# Fitting a nanobody to an acidic patch on an anti-anti-sigma factor

A surface crowded with carboxylates poses a chemical problem. Water solvates these groups well, so a binder that covers them has to replace that water with suitable partners. This site, on an anti-anti-sigma regulatory factor from Micromonosporaceae, spread aspartates and a glutamate across several strands and loops, with a few hydrophobic side chains between them.

Target sequence: MPQTSDRQPSLVDIERGDDGTLVVVPHGTVGAEHAGPLRRILVQAFRRERPSLVILDLADVAAVDPINLGTLIAAGEIAADQRVPIYYDNPPPILAGQLAAAGIPHQHVRTTDS

Starting nanobody: QVQLVESGGGLVQPGGSLRLSCAASGFTFKDYRMNWYRQVPGQGLEWVTSINVEGKANYADSVKGRFTVSRDNPKSTVSLQMNSLKPEDTGVYYCMARRPLYPQDYHWGQGTQVTVSS

Here is the predicted structure of the unmutated complex.
């Protein structure tokens, strides 16, 4: 099968703050097309940028496939190993359940309660 | 006080068009990412589209090519042009403002009803 190696859609946005905050914003149904961009962003963050805080903003996420769920969980494991704070913000209910089932501590998952 | 007020909903036949508007006040609109969600009867809240502070848009697969989001920073307004409407687009449409770098700083509108029916 031919490889589609370049022109990735803007399905994952990045926000960088002056204080070292990194926010990663995947959009839509997070599937095969997101896997490369999401992994590259997170690898770059933990190996090179060394942010002071990572936030995975999940408000625009409709669903996450198993590969990308694994990437999100691995980010939490790497952040813990490097003592970088990480949060999973605004996940839809099914994704919040998947993160909890995978052992992501509830204090790392943030929702807006009114 | 922060307010988001949606308007432009209504009843339209399949294949028709509507333009939704969301008027924002009480915060620095140009610094916020703007979003549209919809609540379809019997289903959960569904993300429809977002437009970032630089004007770059993202769309759910179900609306791509039919819906266009835009923002007018001087007027503190985000709009959603909805073309080729289908019965499955029926729902309550909400705008939401989210501050970059602070994903816990967001505000919801009250919603506007869109009904696509013969």
């Amino acid at each position: 099968m031919p490889q589609t190696s370049d022109r990735q859609p803007s399905l994952v946005d990045i926000e960088r703050g002056d204080d070292g905050t990194l926010v990663v914003v995947p959009h839509g149904t997070v599937g095969a097309e997101h896997a490369g961009p999401l992994r590259r962003i997170l690898v770059q963050a933990f190996r090179r940028e060394r942010p002071s805080l990572v936030i995975l903003d999940l408000a625009d996420v409709a669903a996450v496939d198993p590969i990308n769920l694994g990437t999100l969980i691995a980010a939490g494991e790497i952040a813990a190993d490097q003592r970088v704070p990480i949060y999973y913000d605004n996940p839809p209910p099914i994704l919040a359940g998947q993160l909890a089932a995978a052992g992501i501590p509830h204090q790392h998952v943030r929702t807006t309660d009114s | 006080q922060v307010q988001l007020v949606e308007s432009g909903g209504g009843l339209v036949q399949p294949g028709g068009s509507l333009r939704l508007s969301c008027a924002a006040s009480g915060f620095t609109f140009k610094d916020y990412r703007m979003n549209w969600y919809r609540q379809v009867p019997g289903q959960g809240l569904e993300w429809v589209t977002s437009i970032n502070v630089e004007g770059k848009a993202n769309y759910a697969d179900s609306v791509k090519g039919r819906f266009t989001v835009s923002r007018d920073n001087p007027k503190s307004t985000v709009s959603l042009q909805m073309n080729s409407l289908k019965p499955e687009d029926t729902g309550v449409y909400y705008c939401m403002a989210r501050r970059p770098l602070y994903p816990q700083d967001y505000h919801w509108g009250q919603g506007t009803q869109v009904t696509v029916s013969s």

All structures and binding effects described here were predicted by a model and are not experimental findings. Residues are numbered sequentially along each chain, without an antibody numbering scheme. At each step, a script mutated the best design so far, and the variant was compared with that design.

## CDR3 and its neighbouring loops

With Y106M in place, predicted binding rose. The binder's Tyr106, late in CDR3, had rested against the target's Asn90 and Thr112, and methionine touched the same residues. Elsewhere, the binder's Arg98 lost its packing against the target's Asp57. These contacts did not explain the gain, but Met106 was carried forward.

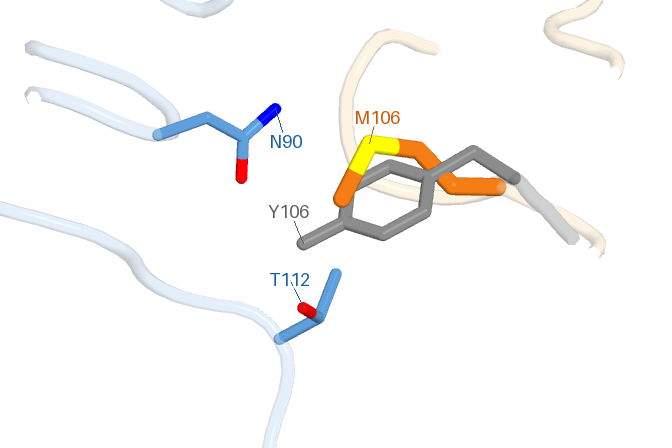
Y106M beside the target's Asn90 and Thr112, with the old side chain in gray, the new one in orange and target residues in blue. The close-ups each come from a single predicted structure, whose polar contacts are dashed; the text goes by what most predictions agree on, which may be fewer bonds.

The variant carrying R98H and L101Y lost a great deal of predicted affinity. In CDR3, Arg98 had formed salt bridges with the target's Glu15 and Asp57, while Leu101 lay along the target's strand from Glu15 to Gly17. The model could no longer place the binder reliably, and this step could not separate the two mutations.

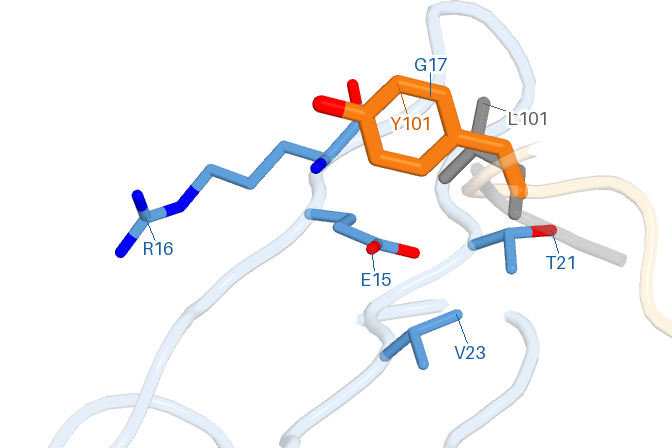
L101Y near the target's Glu15, Arg16 and Gly17, with the variant laid onto the earlier design's pose.

Computed affinity following R98Q alone turned out far lower, again without a trustworthy binding pose. Glutamine can donate hydrogen bonds, but it is neutral and shorter than arginine. The target's carboxylates probably needed a positive charge that could reach them.

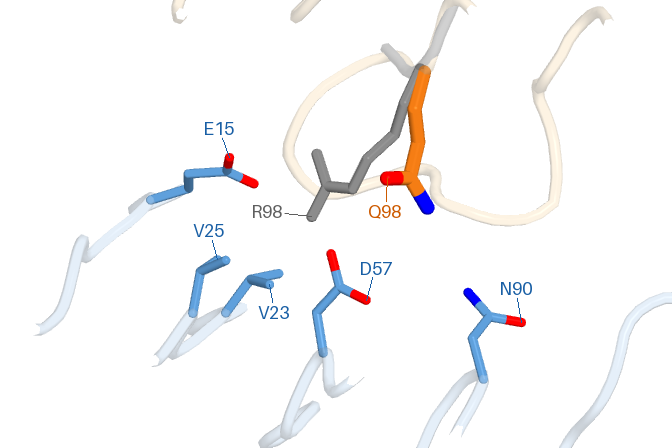
R98Q near the target's Glu15 and Asp57, with the variant laid onto the earlier design's pose.

Given N58G and P100M, the binder was predicted to bind much worse. Asn58 in CDR2 had hydrogen-bonded to and leaned on the target's His27, and Pro100 in CDR3 had touched the target's Glu15. Glycine removed one side chain while methionine lengthened the other. With no dependable pose to inspect, either could have been responsible.

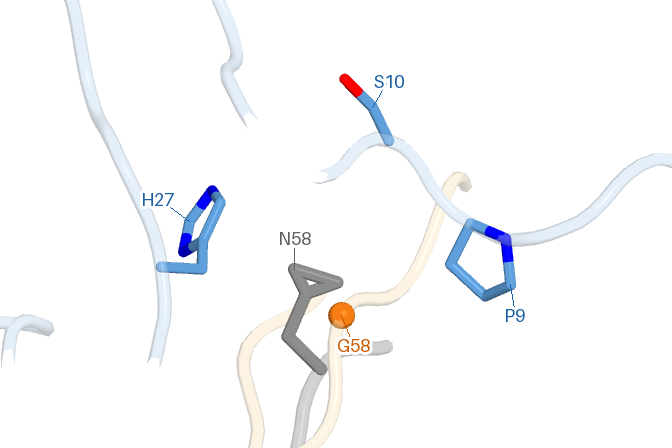
N58G near the target's Pro9, Ser10 and His27.

R33G with P100R was expected to weaken binding. Glycine in CDR1 gave up Arg33's salt bridge to the target's Asp60. The new Arg100 paired with the target's Glu15, but that residue lost its bridge to the binder's Arg98 and its hydrogen bond to the Leu101 backbone. The binder's Glu54 also came close to it, a likely source of repulsion. Moving an arginine between loops apparently cost more than it returned.

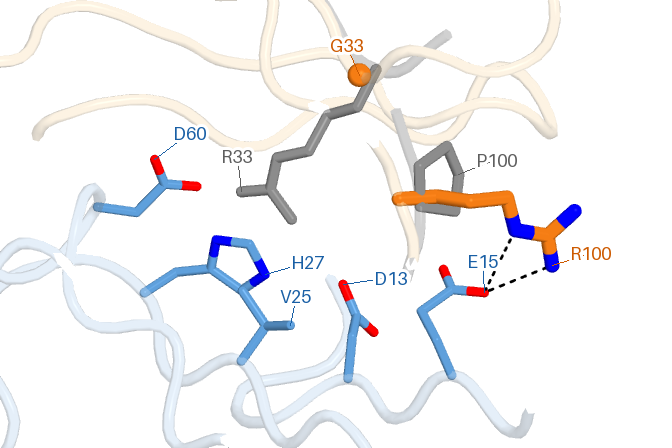
R33G and P100R near the target's Asp13, Glu15 and Asp60.

## Position 104 and the target's C-terminal loop

Under the Q104L and M106Q variant, the modelled interaction was favoured. The binder's Gln104 had packed against the target's Asp89 and Arg110, hydrogen-bonding to Asn90 and the Arg110 backbone. Leucine gave up those bonds but extended the packing to Thr111, and its backbone hydrogen-bonded to Thr112. Gln106 stayed against the target's Thr112 and let go of Asn90.

Even charged residues have carbon stems, which may have offered leucine a surface to rest on. The gain belonged to the pair, however, and both mutations were kept.

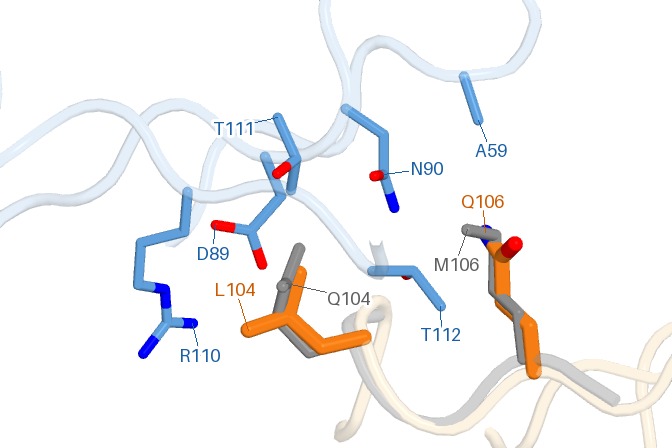
Q104L and M106Q beside the target's Asp89, Asn90, Arg110, Thr111 and Thr112.

With N35R and L104A in place, predicted binding fell. Asn35 in CDR1 had only grazed the target's Asp60, whereas arginine formed salt bridges to both Asp57 and Asp60. Ala104 kept the backbone bond to the target's Thr112 but lost leucine's packing. That loss may have outweighed the new bridges, or the extra arginine may itself have been a poor fit.

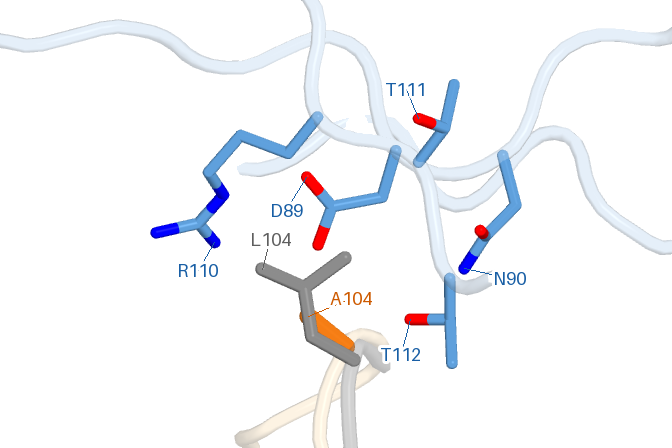
L104A beside the target's Asp89, Arg110, Thr111 and Thr112.

## CDR3 along the target's strands

The L101K variant lost much of its computed affinity. Lysine kept the backbone hydrogen bond to the target's Glu15 and still lay against Arg16 and Gly17, but no longer packed on Glu15. It found no salt bridge, so an unpaired charge near the target's Arg16 was a plausible cost.

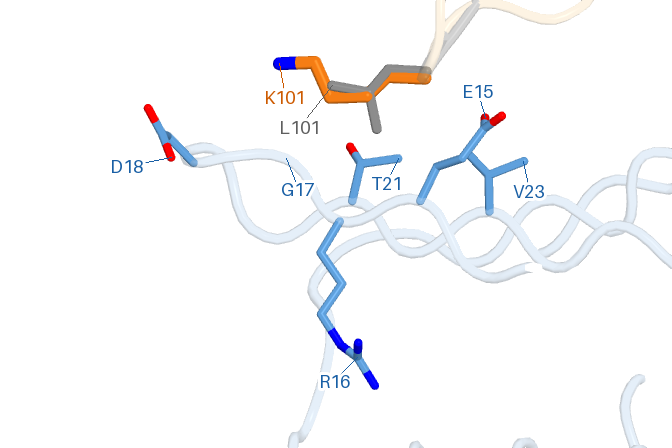
L101K beside the target's Glu15, Arg16, Gly17 and Asp18.

Predicted affinity following L101N also turned out far lower. Asparagine held on to the target's Glu15 but left Arg16 and Gly17. Farther away, the binder's Tyr37 and Leu104 lost hydrogen bonds to the target's Ala59 and Thr112, respectively. An amide is close to leucine in size but much more polar, and it seemed to unsettle the wider fit.

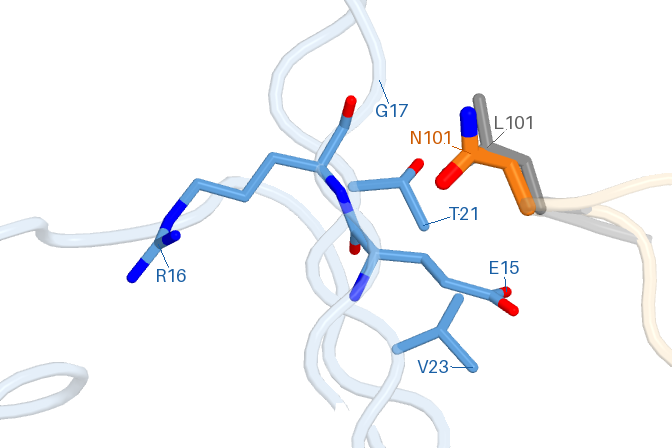
L101N beside the target's Glu15, Arg16 and Gly17.

Given L101S and L104R, the binder was expected to bind much worse. Ser101 kept the backbone bond to the target's Glu15 and added a bond to the Gly17 backbone, but lost leucine's packing. Arg104 still touched the target's Asp89 and Arg110 and bonded to the Thr111 backbone, while placing its positive charge beside Arg110's. Either change could have hurt.

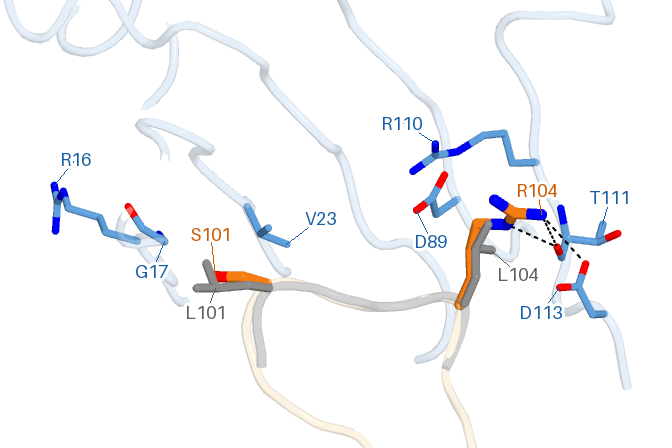
L104R and L101S near the target's Arg16, Gly17, Asp89 and Arg110.

R98H, this time alone, was predicted to weaken binding severely. Histidine, short and mostly neutral, only brushed the target's Asp57 and replaced neither salt bridge. The binder shifted, its Arg33 parting from the target's Asp13 and its Leu101 backbone losing the bond to Glu15. This suggested that Arg98 helped position the whole nanobody.

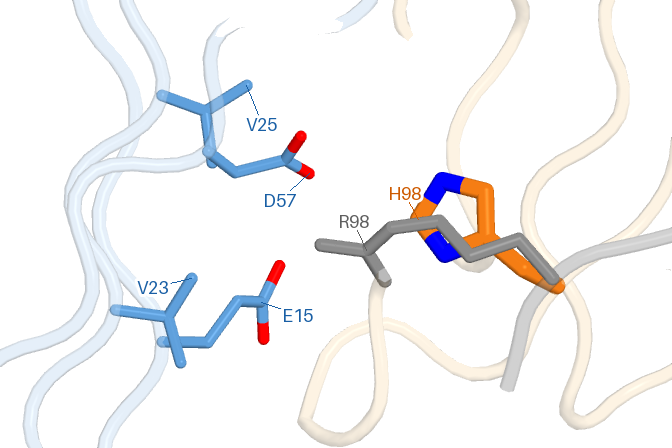
R98H near the target's Glu15, Val23, Val25 and Asp57.

Under the P103N variant, the modelled interaction was strongly disfavoured. Pro103 in CDR3 had sat against the target's Ile55, Asp57 and Asp89, with a backbone hydrogen bond to Asn90. Asparagine made no lasting contact. Proline's ring probably supplied both a nonpolar surface and a fixed bend in the loop.

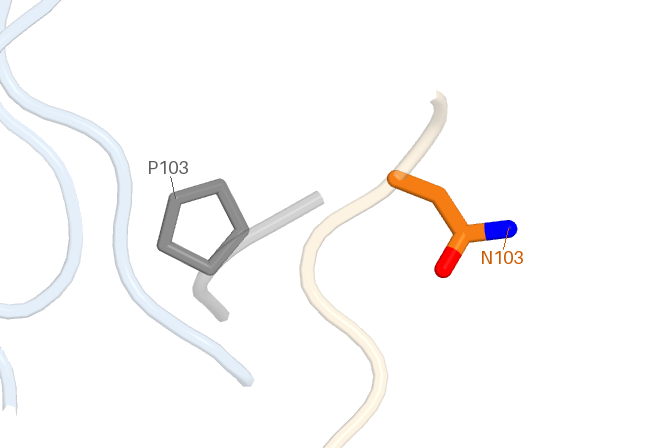
P103N, with the old binder laid onto the new pose and no target residue close enough to be drawn.

With P100A in place, predicted binding rose. Alanine touched the target's Glu15 just as proline had, so the visible changes lay elsewhere. Glu15 lost its bridge to the binder's Arg98 and its bond to the Leu101 backbone, pairing instead with Arg33. Arg33 also traded a hydrogen bond to the target's His27 for packing on Val25, and Arg98 settled against the target's Asp57.

A small residue without proline's constraint may have let the loops seat more comfortably. Ala100 joined the best design so far.

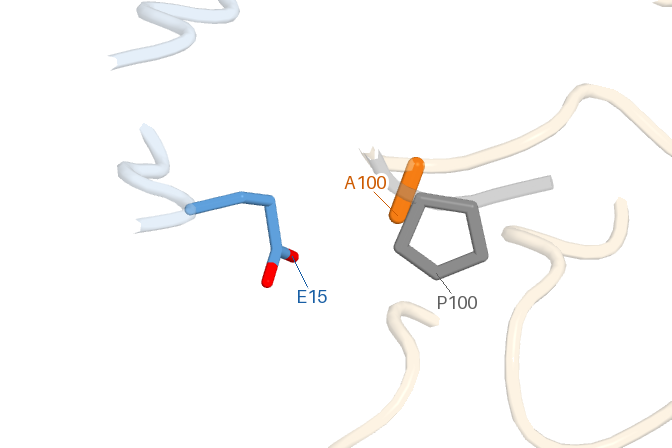
P100A beside the target's Glu15.

The R98D variant lost a large part of its predicted affinity, and no reliable pose emerged. By this point Arg98 bridged the target's Asp57 and Asp60 and packed on Ala59. Aspartate would have put a negative charge among those carboxylates, presumably turning attraction into repulsion.

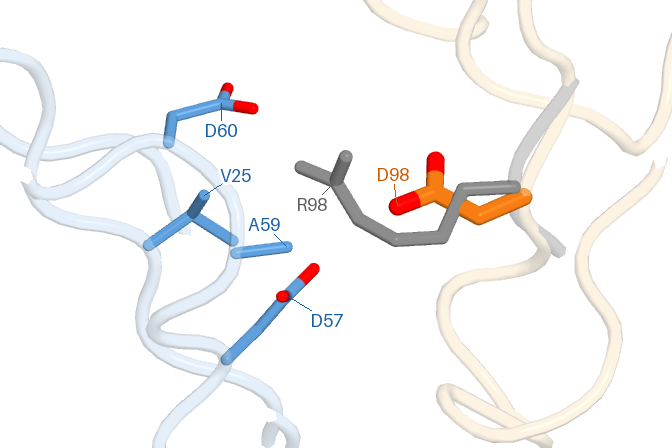
R98D near the target's Asp57, Ala59 and Asp60, with the variant laid onto the earlier design's pose.

## The edges of the interface

Computed affinity following L104E turned out far lower. Glutamate kept none of leucine's contacts with the target's Asp89 and Arg110 to Thr112, and the binder's Tyr37 lost its bond to the target's Asp60. The target's Arg110 might have offered a salt bridge, but none formed. Repulsion from Asp89 and the cost of shedding water could both have contributed.

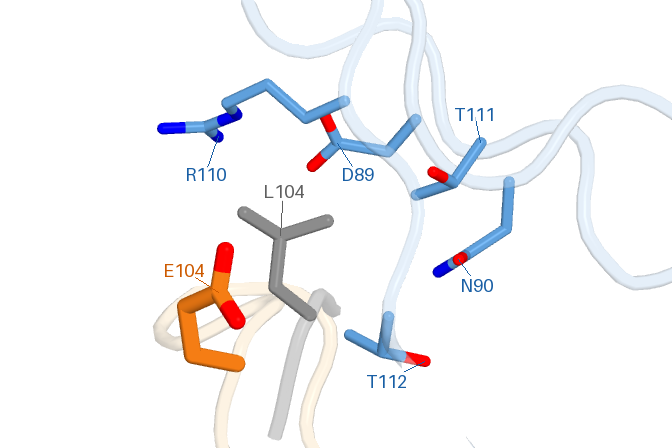
L104E near the target's Asp89, Arg110, Thr111 and Thr112.

Given N58H and L104S, the binder was predicted to bind worse. His58 kept the packing against the target's His27 and added a hydrogen bond. Ser104 still touched the target's Arg110 and made a backbone bond to Asp89, but left Thr111 and Thr112. The result fitted a preference for leucine at 104, though the histidine's share was unknown.

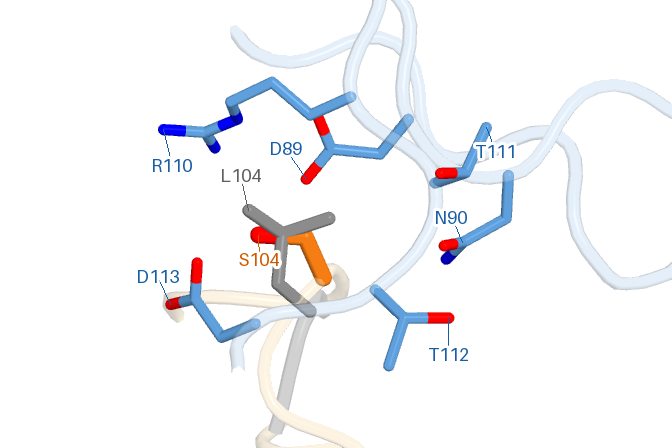
L104S beside the target's Asp89, Arg110, Thr111 and Thr112.

L101T was expected to leave binding about as it was, and Leu101 stayed. Threonine touched only the target's Gly17, so leucine's packing on Glu15 and Arg16 was apparently dispensable here. Its branched, partly nonpolar side chain may have suited the strand better than lysine or asparagine, although those were tried before P100A.

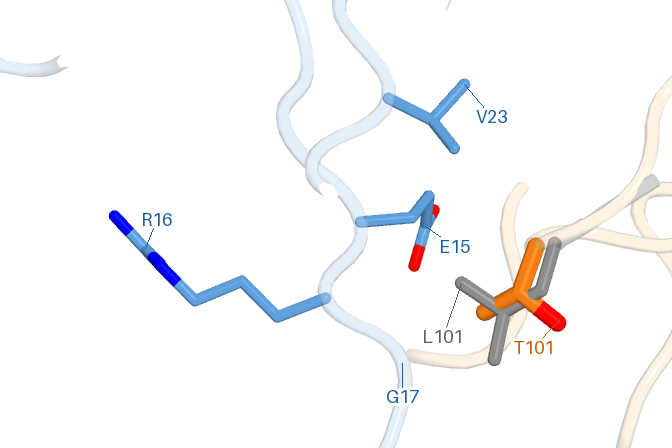
L101T beside the target's Glu15, Arg16 and Gly17.

Under the K56Q variant, the modelled interaction was essentially unaffected, and the mutation was not kept. Lys56 in CDR2 had bonded to the target's Ser10 backbone and formed a salt bridge with Asp13, which glutamine only skimmed. New hydrogen bonds from the binder's Asn52 and Asn58 to the target's Asp13 and His27 may have compensated.

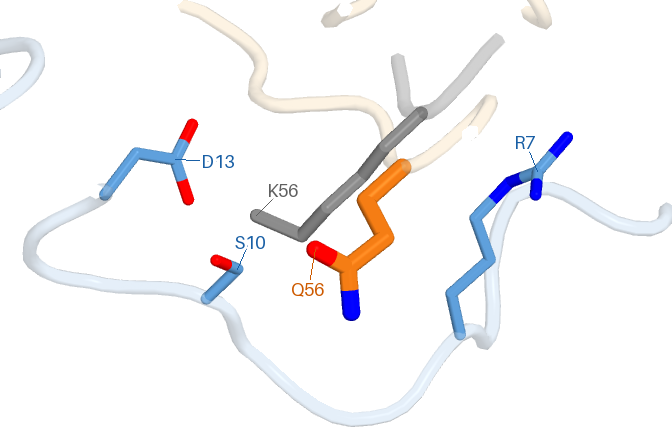
K56Q near the target's Arg7, Ser10 and Asp13.

## The whole interface

The best design overall carried P100A, Q104L and Y106Q, all in CDR3. It was predicted to bind far better than the starting nanobody, with a confidently modelled interface.

Final nanobody: QVQLVESGGGLVQPGGSLRLSCAASGFTFKDYRMNWYRQVPGQGLEWVTSINVEGKANYADSVKGRFTVSRDNPKSTVSLQMNSLKPEDTGVYYCMARRALYPLDQHWGQGTQVTVSS

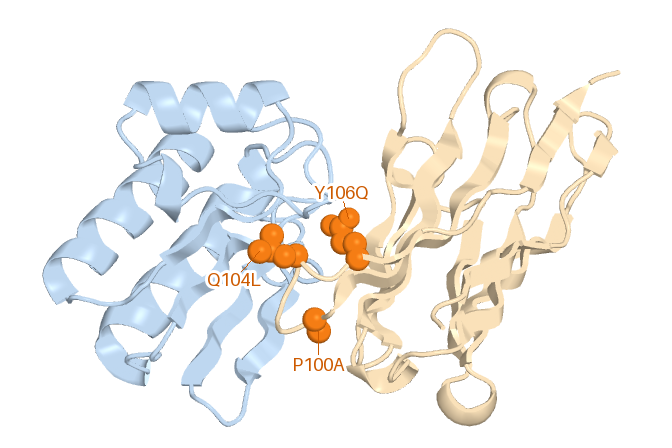
The final complex, with the target in pale blue, the binder in pale orange and side chains that differ from the start as orange spheres.

Against this target, the predictions favoured arginines reaching into the acidic patch. The binder's Arg98 paired with the target's Asp57 and Asp60, and glutamine, histidine and aspartate were all very poor substitutes. Arg33 served the target's Asp13 and Glu15, though it was never mutated alone. The binder's Tyr37, Trp47 and Ser50 also surrounded the target's Asp60 but went untested, while Lys56 proved replaceable.

Around those charges, the predictions favoured a largely nonpolar CDR3: a small alanine at 100, leucine or threonine at 101, proline at 103 against the target's Ile55, and leucine at 104 against its C-terminal loop. Glutamine at 106 was accepted alongside that leucine.

The modelled results argued against lysine or asparagine at 101, asparagine at 103, and glutamate at 104. Variants with small residues or arginine at 104 also fared worse, always with a second mutation present. Variants that added arginine at 35 or 100 gained salt bridges yet lost predicted affinity, so a new ion pair was no guarantee of a better design.